Mutations in a minibinder against a Halomonas FeS cluster biogenesis protein

The target was an FeS cluster biogenesis domain-containing protein from Halomonas, or possibly one domain of it.

Target sequence: MSENPIEITPAAAAHIKDNGGVVTVRLAPRHGCCGGVASLAIAEPRAPDVPADYANFDLGGIRLFIAHELVGEGLRIDCEGWWKLRRLYVDGAAVQTPRQH

Starting binder sequence: HKYRYDRIIYTPKGKKRPIYFTVKTESNNISLKDKSSKSGSYEFEEESDGNTPTIRAKGDGIDLTIVIYKEDGYLVLKIFDKNDNQIDKISFPL

The predicted pose of the binder on its target:
């Protein structure tokens, strides 16, 4: 039974800790021409502007703020790039399937 | 080389269950990874025609196609219904 709101990879955790130990996962909505909505899930290594709008977790020394809609949705924060070009991103967590182990 | 990942959550009009997918954007390529829906209700098929990957999603009363491409510094989603009518267009700056 998992109570994890979101997975954080070791690379992402290192980057978050290097930037103050706080991460926010937010939704950035874009409205379509015809009534649809698509959102980007964005991970930022800082606190949100309005913390009260977010669920709040302490995960191994990292303070996580995450949009309520994203809690427990099988997502993961990872870090891409290298050196000074590292940036956080959100992806789907590697959910084990019996056939893809 | 340079690439970025964008996790997109698309909620079809009139539905509560989103389609999740991740787009990997490189200099001259777009590819898809990690398609899913909440509770796994949608079936997905993926096609690629050059740099325009396509997701067909069926289930839970939907039957739609999402075409994904780069245009002038934007990642663009075009949404089509089962009859190939464009029903939406959404752009994200890269």
């Amino acid at each position: 039974m998992s109570e994890n709101p979101i997975e954080i990879t070791p690379a992402a955790a290192a980057h978050i800790k290097d930037n103050g130990g706080v991460v926010t996962v937010r939704l950035a909505p874009r409205h379509g021409c015809c009534g649809g909505v698509a959102s980007l899930a964005i991970a930022e290594p800082r606190a949100p502007d309005v913390p009260a709008d977010y669920a709040n977790f302490d995960l191994g020394g990292i303070r996580l703020f995450i949009a309520h809609e994203l809690v427990g949705e099988g997502l993961r924060i990872d870090c891409e790039g290298w050196w000074k070009l590292r940036r956080l991103y959100v992806d789907g967590a590697a959910v084990q399937t019996p056939r893809q182990h | 080389h340079k690439y970025r990942y964008d996790r997109i959550i698309y909620t079809p009009k009139g539905k509560k269950r989103p389609i999740y997918f991740t787009v990997k954007t490189e200099s001259n390529n777009i590819s898809l990874k990690d398609k899913s829906s909440k509770s796994g209700s949608y079936e997905f098929e993926e096609e690629s025609d050059g740099n325009t990957p396509t997701i067909r999603a069926k289930g839970d009363g939907i039957d739609l196609t999402i075409v994904i491409y780069k245009e002038d510094g934007y990642l663009v989603l075009k949404i089509f219904d089962k009859n190939d009518n464009q029903i939406d267009k959404i752009s994200f700056p890269l």

All structures and changes in binding were computed predictions, with no laboratory measurement.

1. The first design combined the binder mutations D6P and Y20R, and predicted binding was stronger than for the starting sequence. On binder strand 2, Y20 had hydrogen bonded to target E73, whereas R20 formed a salt bridge, a charge pairing that plausibly helped. Loop residue D6 had rested against target L40, while P6 only brushed target L40 and V90. The binder also shifted: its R4 reached target E80 and Y89, its Y5 moved from target Y89 to D91, and its T22 lost a hydrogen bond to target D91. Neither mutation could be credited alone, and both were carried forward.

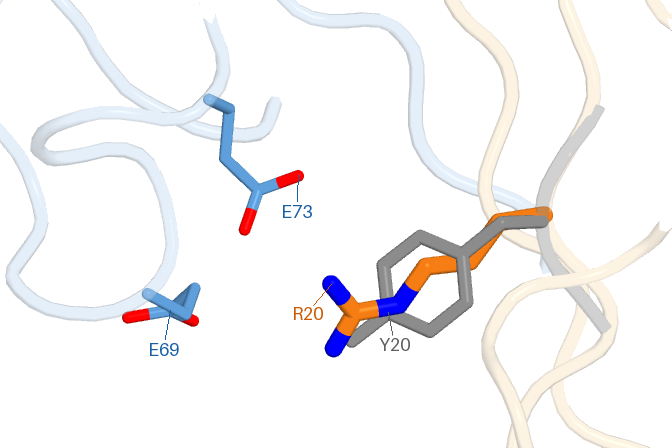
Y20R beside target E69 and E73, with the earlier binder superposed on the new pose; old side chains are gray, new ones orange and target residues blue. In every panel, a dashed line is a polar contact in that particular model; the description keeps to bonds found in a majority of the models.

2. T22S, on binder strand 2, weakened predicted binding relative to the best design so far. T22 had lain against target G92, which serine only grazed. The threonine methyl group probably supplied close contact with a residue that has no side chain to offer. T22 was retained.

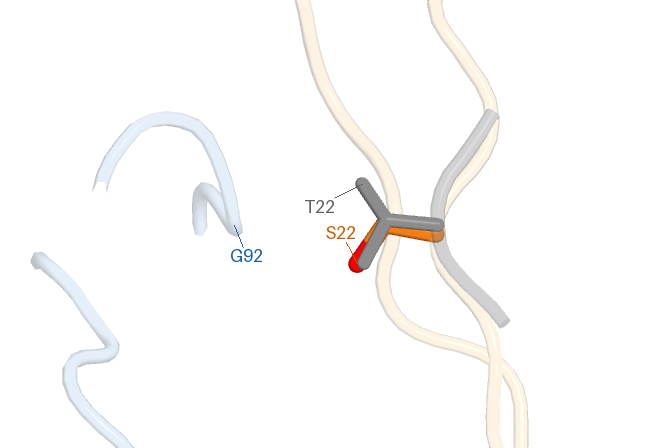
T22S beside target G92.

3. With R7L and K13F, predicted binding was much weaker. R7, on binder strand 1, had made a backbone hydrogen bond with target A41 and contacted target L75, while loop residue K13 had lain against target G35. The model could not place this design reliably, so its contacts offered no explanation. Both mutations replaced a flexible, positive side chain with a hydrophobic one, but either could have been responsible. Neither was kept.

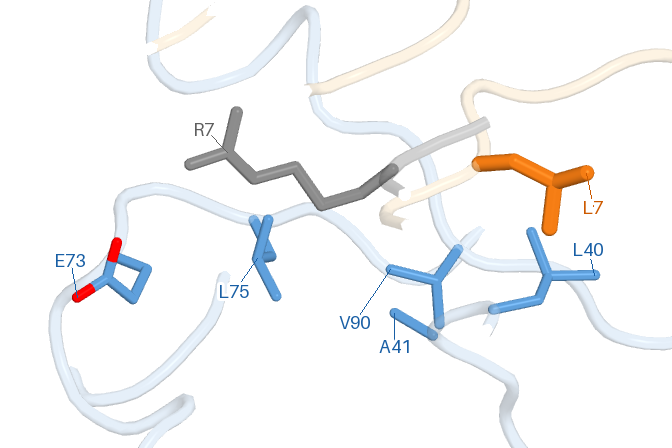
R7L, superposed on the earlier design's pose, with target L40, A41, E73, L75 and V90.

4. I90V and F92Y, both on binder strand 8, gave weaker predicted binding. I90 had covered target R30, G32 and A38, and the shorter valine no longer reached G32. Binder Y92 preserved the contacts of F92 with target R30, A38, S39 and L40 and added hydrogen bonds to the backbone of target A38 to L40. Those bonds may not have repaid the lost packing or the cost of removing water from a hydroxyl group. Both mutations were discarded.

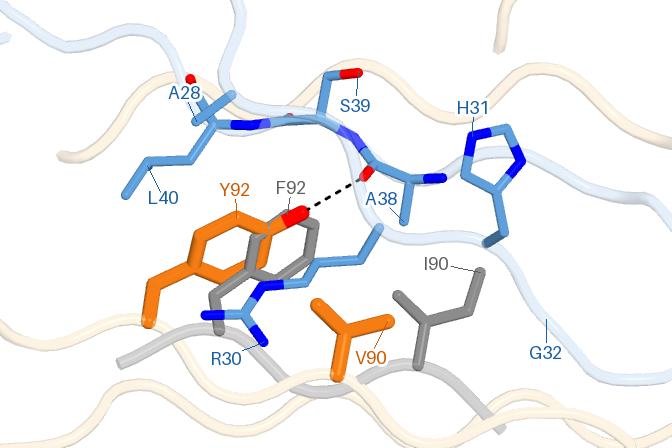
F92Y and I90V near target A28, R30 to G32 and A38 to L40.

5. L64Q and K70M, both on binder strand 6, gave stronger predicted binding. Neither position touched the target consistently before or after mutation. Elsewhere, binder L94 came to rest against target L40, and binder Y5 lost contact with target A93. The contacts did not explain the gain, which may have arisen indirectly through the binder's fold. This became the best design so far.

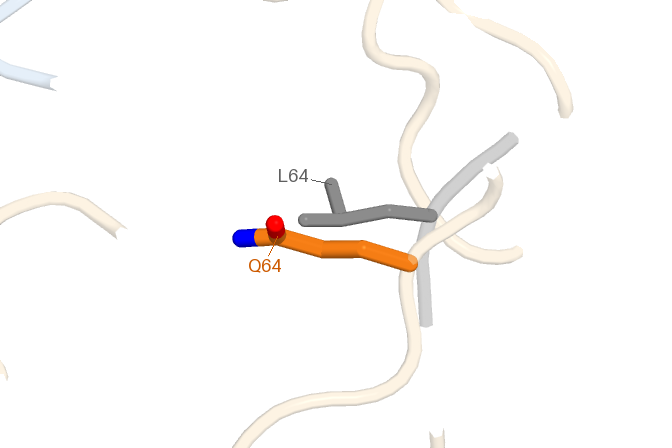
L64Q, with no target residue close enough to be drawn.

6. For K2E with L77F, predicted binding was weaker. K2, in the binder's N-terminal loop, had formed a salt bridge with target D78 and a hydrogen bond with target Y89. Glutamate made neither, as might be expected of a negative charge near an aspartate. On binder strand 7, L77 had only skimmed target A38, and F77 made no lasting contact. Binder Y5 also lost its backbone hydrogen bond to target D91. The charge reversal was the likelier cause, though it was not tested alone, and both mutations were dropped.

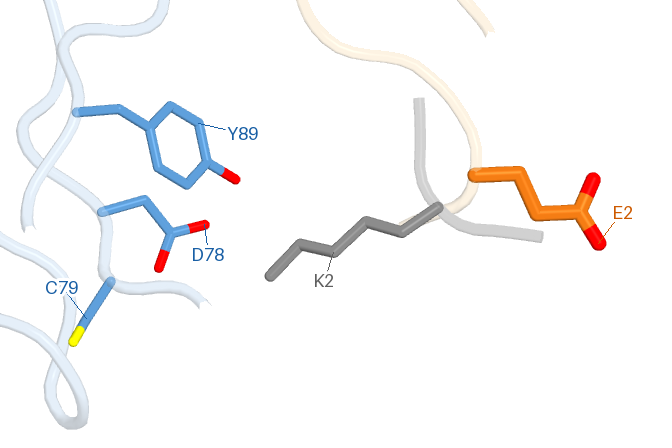
K2E near target D78, C79 and Y89.

7. Y10F, on binder strand 1, strengthened predicted binding. Y10 had contacted target A38, whereas F10 lay along the whole stretch from target G35 to A38. Removing the hydroxyl probably let the ring settle against these small, nonpolar residues. Nearby, binder K13 gained contact with target C34 and a backbone hydrogen bond with target G35, and binder D88 traded a hydrogen bond to the backbone of target G36 for one to G35. The mutation was carried forward.

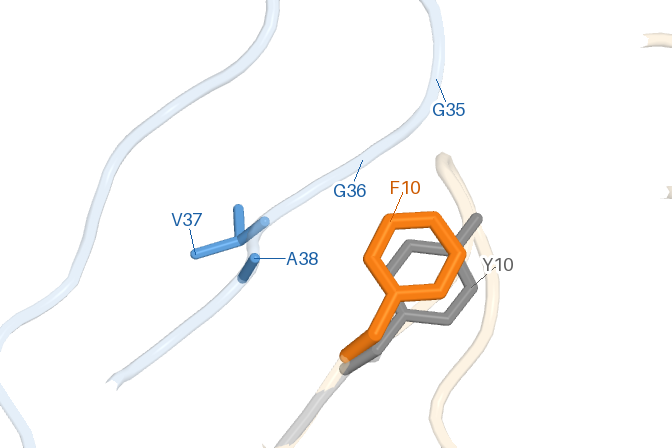
Y10F beside target G35, G36, V37 and A38.

8. Predicted binding was much weaker with K33Y and F92E. Binder E92 formed a salt bridge with target R30 and still touched target L40, but lost the contacts that F92 had made with target A38 and S39. On binder strand 3, K33 had rested on target A94, while Y33 contacted target A93 and Q96 and hydrogen bonded to the A93 backbone. A new charge pair was probably a poor substitute for an aromatic ring on this largely nonpolar patch, although K33Y may also have contributed. Neither was retained.

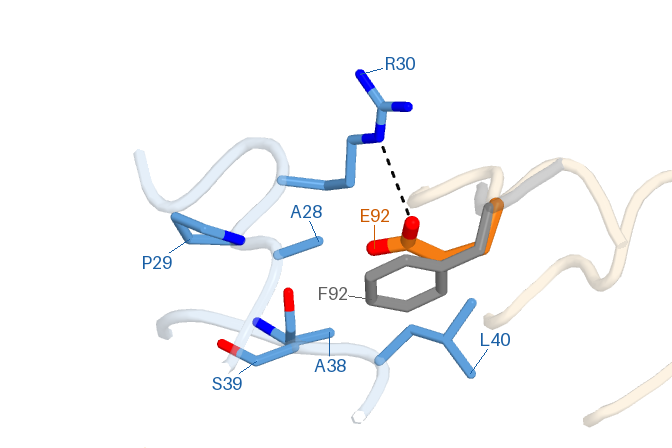
F92E near target A28, P29, R30, A38, S39 and L40.

9. I8K, on binder strand 1, made predicted binding much weaker. I8 had leaned against target L40, and with lysine there the model found no dependable arrangement of the complex. The mutation probably put a charge where hydrophobic packing was needed, and may also have unsettled the strand, since lysine favors β structure less than isoleucine does. I8 stayed.

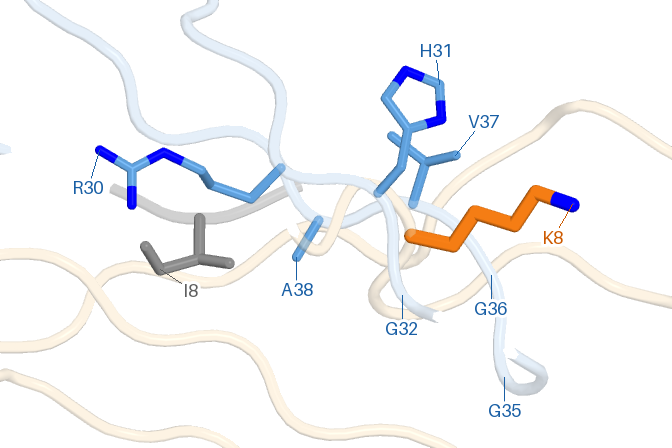
I8K, superposed on the earlier design's pose, with target R30 to G32 and G35 to A38.

10. K2E paired with K33R resulted in weaker predicted binding. As in design 6, binder position 2 lost its salt bridge with target D78, and binder Y5 lost its backbone hydrogen bond to target D91. Binder R33 gave up the contact of K33 with target A94 and hydrogen bonded to the backbone of target A93 instead. The repeated pattern pointed toward K2E without isolating it, and the pair was set aside.

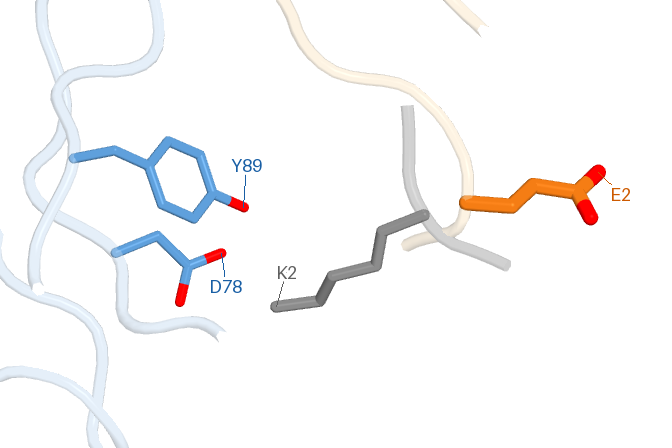
K2E near target D78 and Y89.

11. Y5M and F10K together left predicted binding much weaker. Binder Y5, in the N-terminal loop, had lain against target D91 and hydrogen bonded through its backbone to target D91 and G92. Binder F10 had covered target G35 to A38. The new complex was too uncertain for its contacts to be read. Lysine seemed ill suited to the nonpolar surface under F10, but the two losses of an aromatic ring could not be separated. Neither mutation was kept.

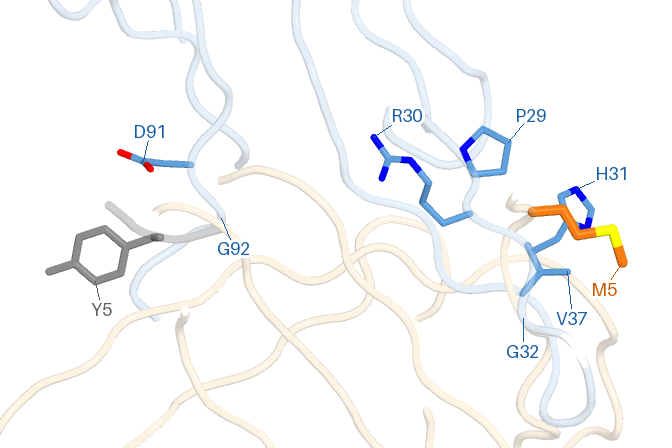
Y5M, superposed on the earlier design's pose, with target P29 to G32, V37, D91 and G92.

12. Q64A, on binder strand 6, led to weaker predicted binding. In the best design so far, Q64 just reached target G35, and alanine made no persistent contact. Binder F10 also lost target G35, binder K2 lost its salt bridge with target D78, and binder Y5 lost its backbone hydrogen bond to target D91. The glutamine's own contact seemed too light to explain this, suggesting an indirect role in positioning other residues. Q64 was retained.

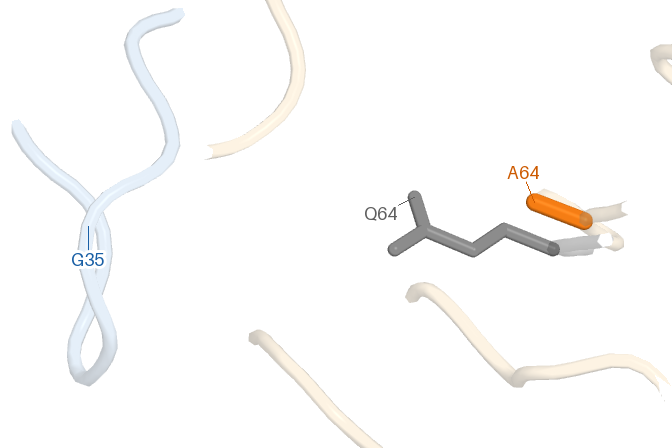
Q64A near target G35.

13. Predicted binding was weaker after R4Q, in the binder's N-terminal loop. R4 had formed a salt bridge with target E80 and lain against target Y89, and the shorter, neutral glutamine did neither. The links from binder K2 to target D78 and from the binder Y5 backbone to target D91 also disappeared. Arginine therefore appeared to anchor the loop on this acidic part of the target, and it was kept.

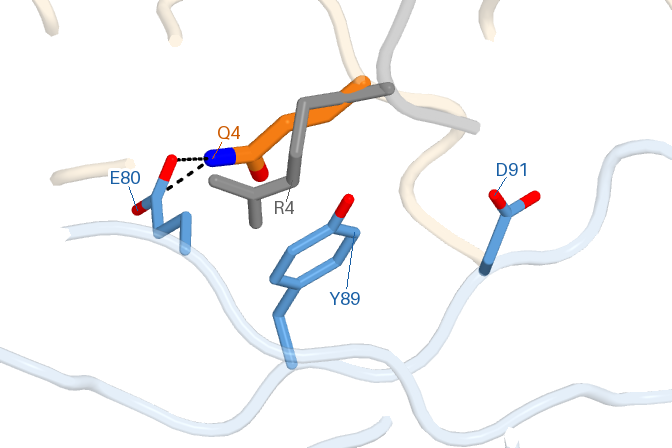
R4Q near target E80, Y89 and D91.

14. The design carrying I9F and F10Y, both on binder strand 1, had much weaker predicted binding. Binder F9 kept the contact of I9 with target L27 and its backbone hydrogen bond with target S39, and also reached target L70 and E73. Binder Y10, however, touched only target A38, and the links that binder K13 and D88 had gained in design 7 were lost. Restoring the hydroxyl apparently undid that improvement, and the size of the decline suggested that the bulkier F9 added a cost. Both mutations were discarded.

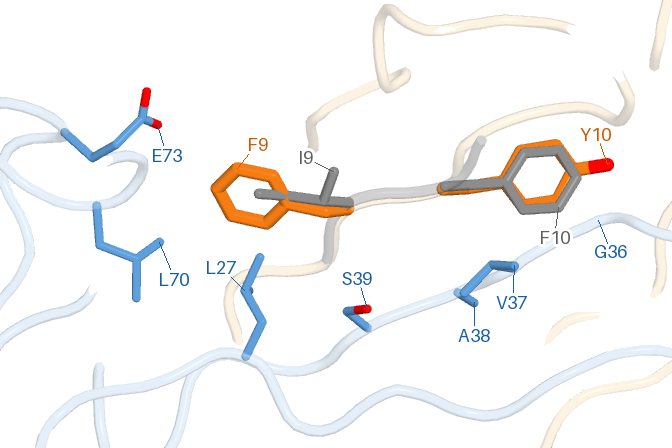
I9F and F10Y near target L27, G36 to S39, L70 and E73.

15. I8L with R20Q yielded weaker predicted binding. Binder L8 contacted target L40 as I8 had. Binder Q20 lost the salt bridge of R20 with target E73 and made only a glancing contact, although binder K38 now paired with that glutamate. Losing the arginine was the more visible explanation, but a cost from leucine's different shape could not be excluded. Neither was carried forward.

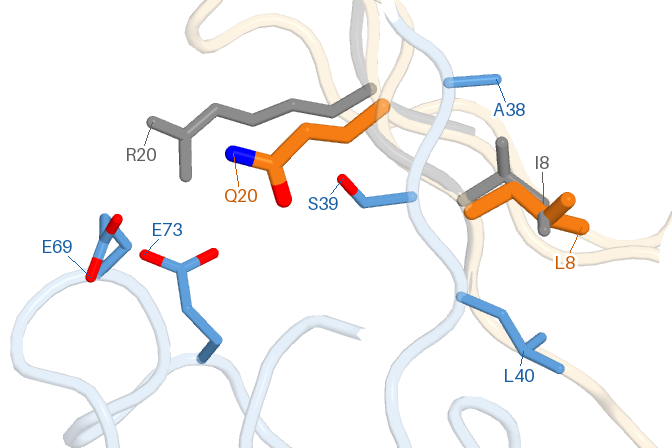
I8L and R20Q near target A38, S39, L40, E69 and E73.

16. Y5G, in the binder's N-terminal loop, gave weaker predicted binding. Glycine preserved the backbone hydrogen bonds to target D91 and G92 but lost the tyrosine's packing against D91, and binder K2 lost its salt bridge with target D78. The missing ring and a more flexible loop were both plausible causes. Y5 was retained.

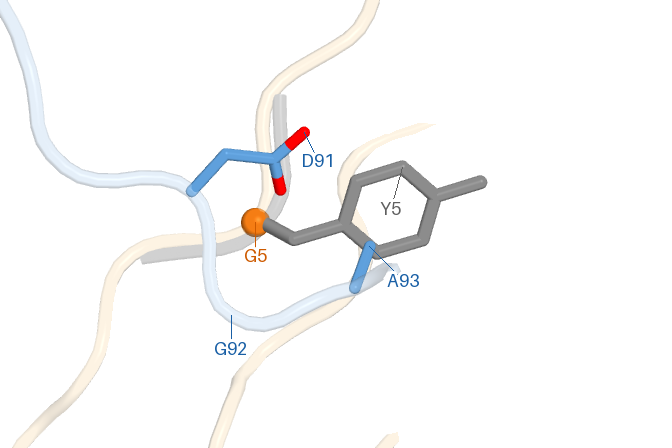
Y5G beside target D91, G92 and A93.

The best design overall was design 7, which carried D6P, Y10F, Y20R, L64Q and K70M. Its interface was modelled with confidence, and its predicted binding was much stronger than that of the starting binder.

Final binder sequence: HKYRYPRIIFTPKGKKRPIRFTVKTESNNISLKDKSSKSGSYEFEEESDGNTPTIRAKGDGIDQTIVIYMEDGYLVLKIFDKNDNQIDKISFPL

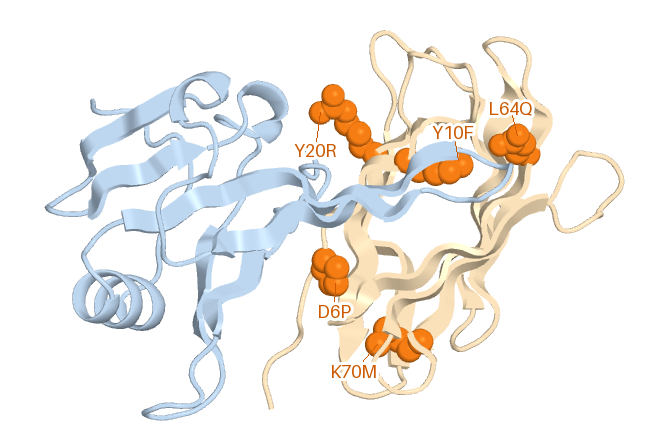
The final complex, with the target in pale blue, the binder in pale orange and side chains that differ from the start as orange spheres.

The predictions favored a binder that paired its backbone with the target strand, here through binder R7, I9, T11 and K13 with target A41, S39, V37 and G35, respectively. Around this pairing they favored nonpolar side chains: binder I8 against target L40, F10 along target G35 to A38, and I90 and F92 over target R30 and A38. At position 10, phenylalanine was preferred to tyrosine. Beside this core, binder D88 hydrogen bonded to the backbone of target C33 to G35.

At the edges, the predictions favored positive side chains facing the target's acidic residues: binder K2 with target D78, R4 with target E80, and R7 and R20 with target E73. They also favored keeping binder Y5 against target D91, T22 against target G92, and Q64 despite its marginal contact. Single mutations directly supported the choices at positions 4, 5, 8, 10, 22 and 64, while the other preferences rested on paired mutations or contacts alone. The changes to avoid were charges in the nonpolar core, loss of the positive edge residues and smaller side chains at existing contacts, since extra hydrogen bonds or salt bridges did not rescue predicted binding in designs that gave up packing.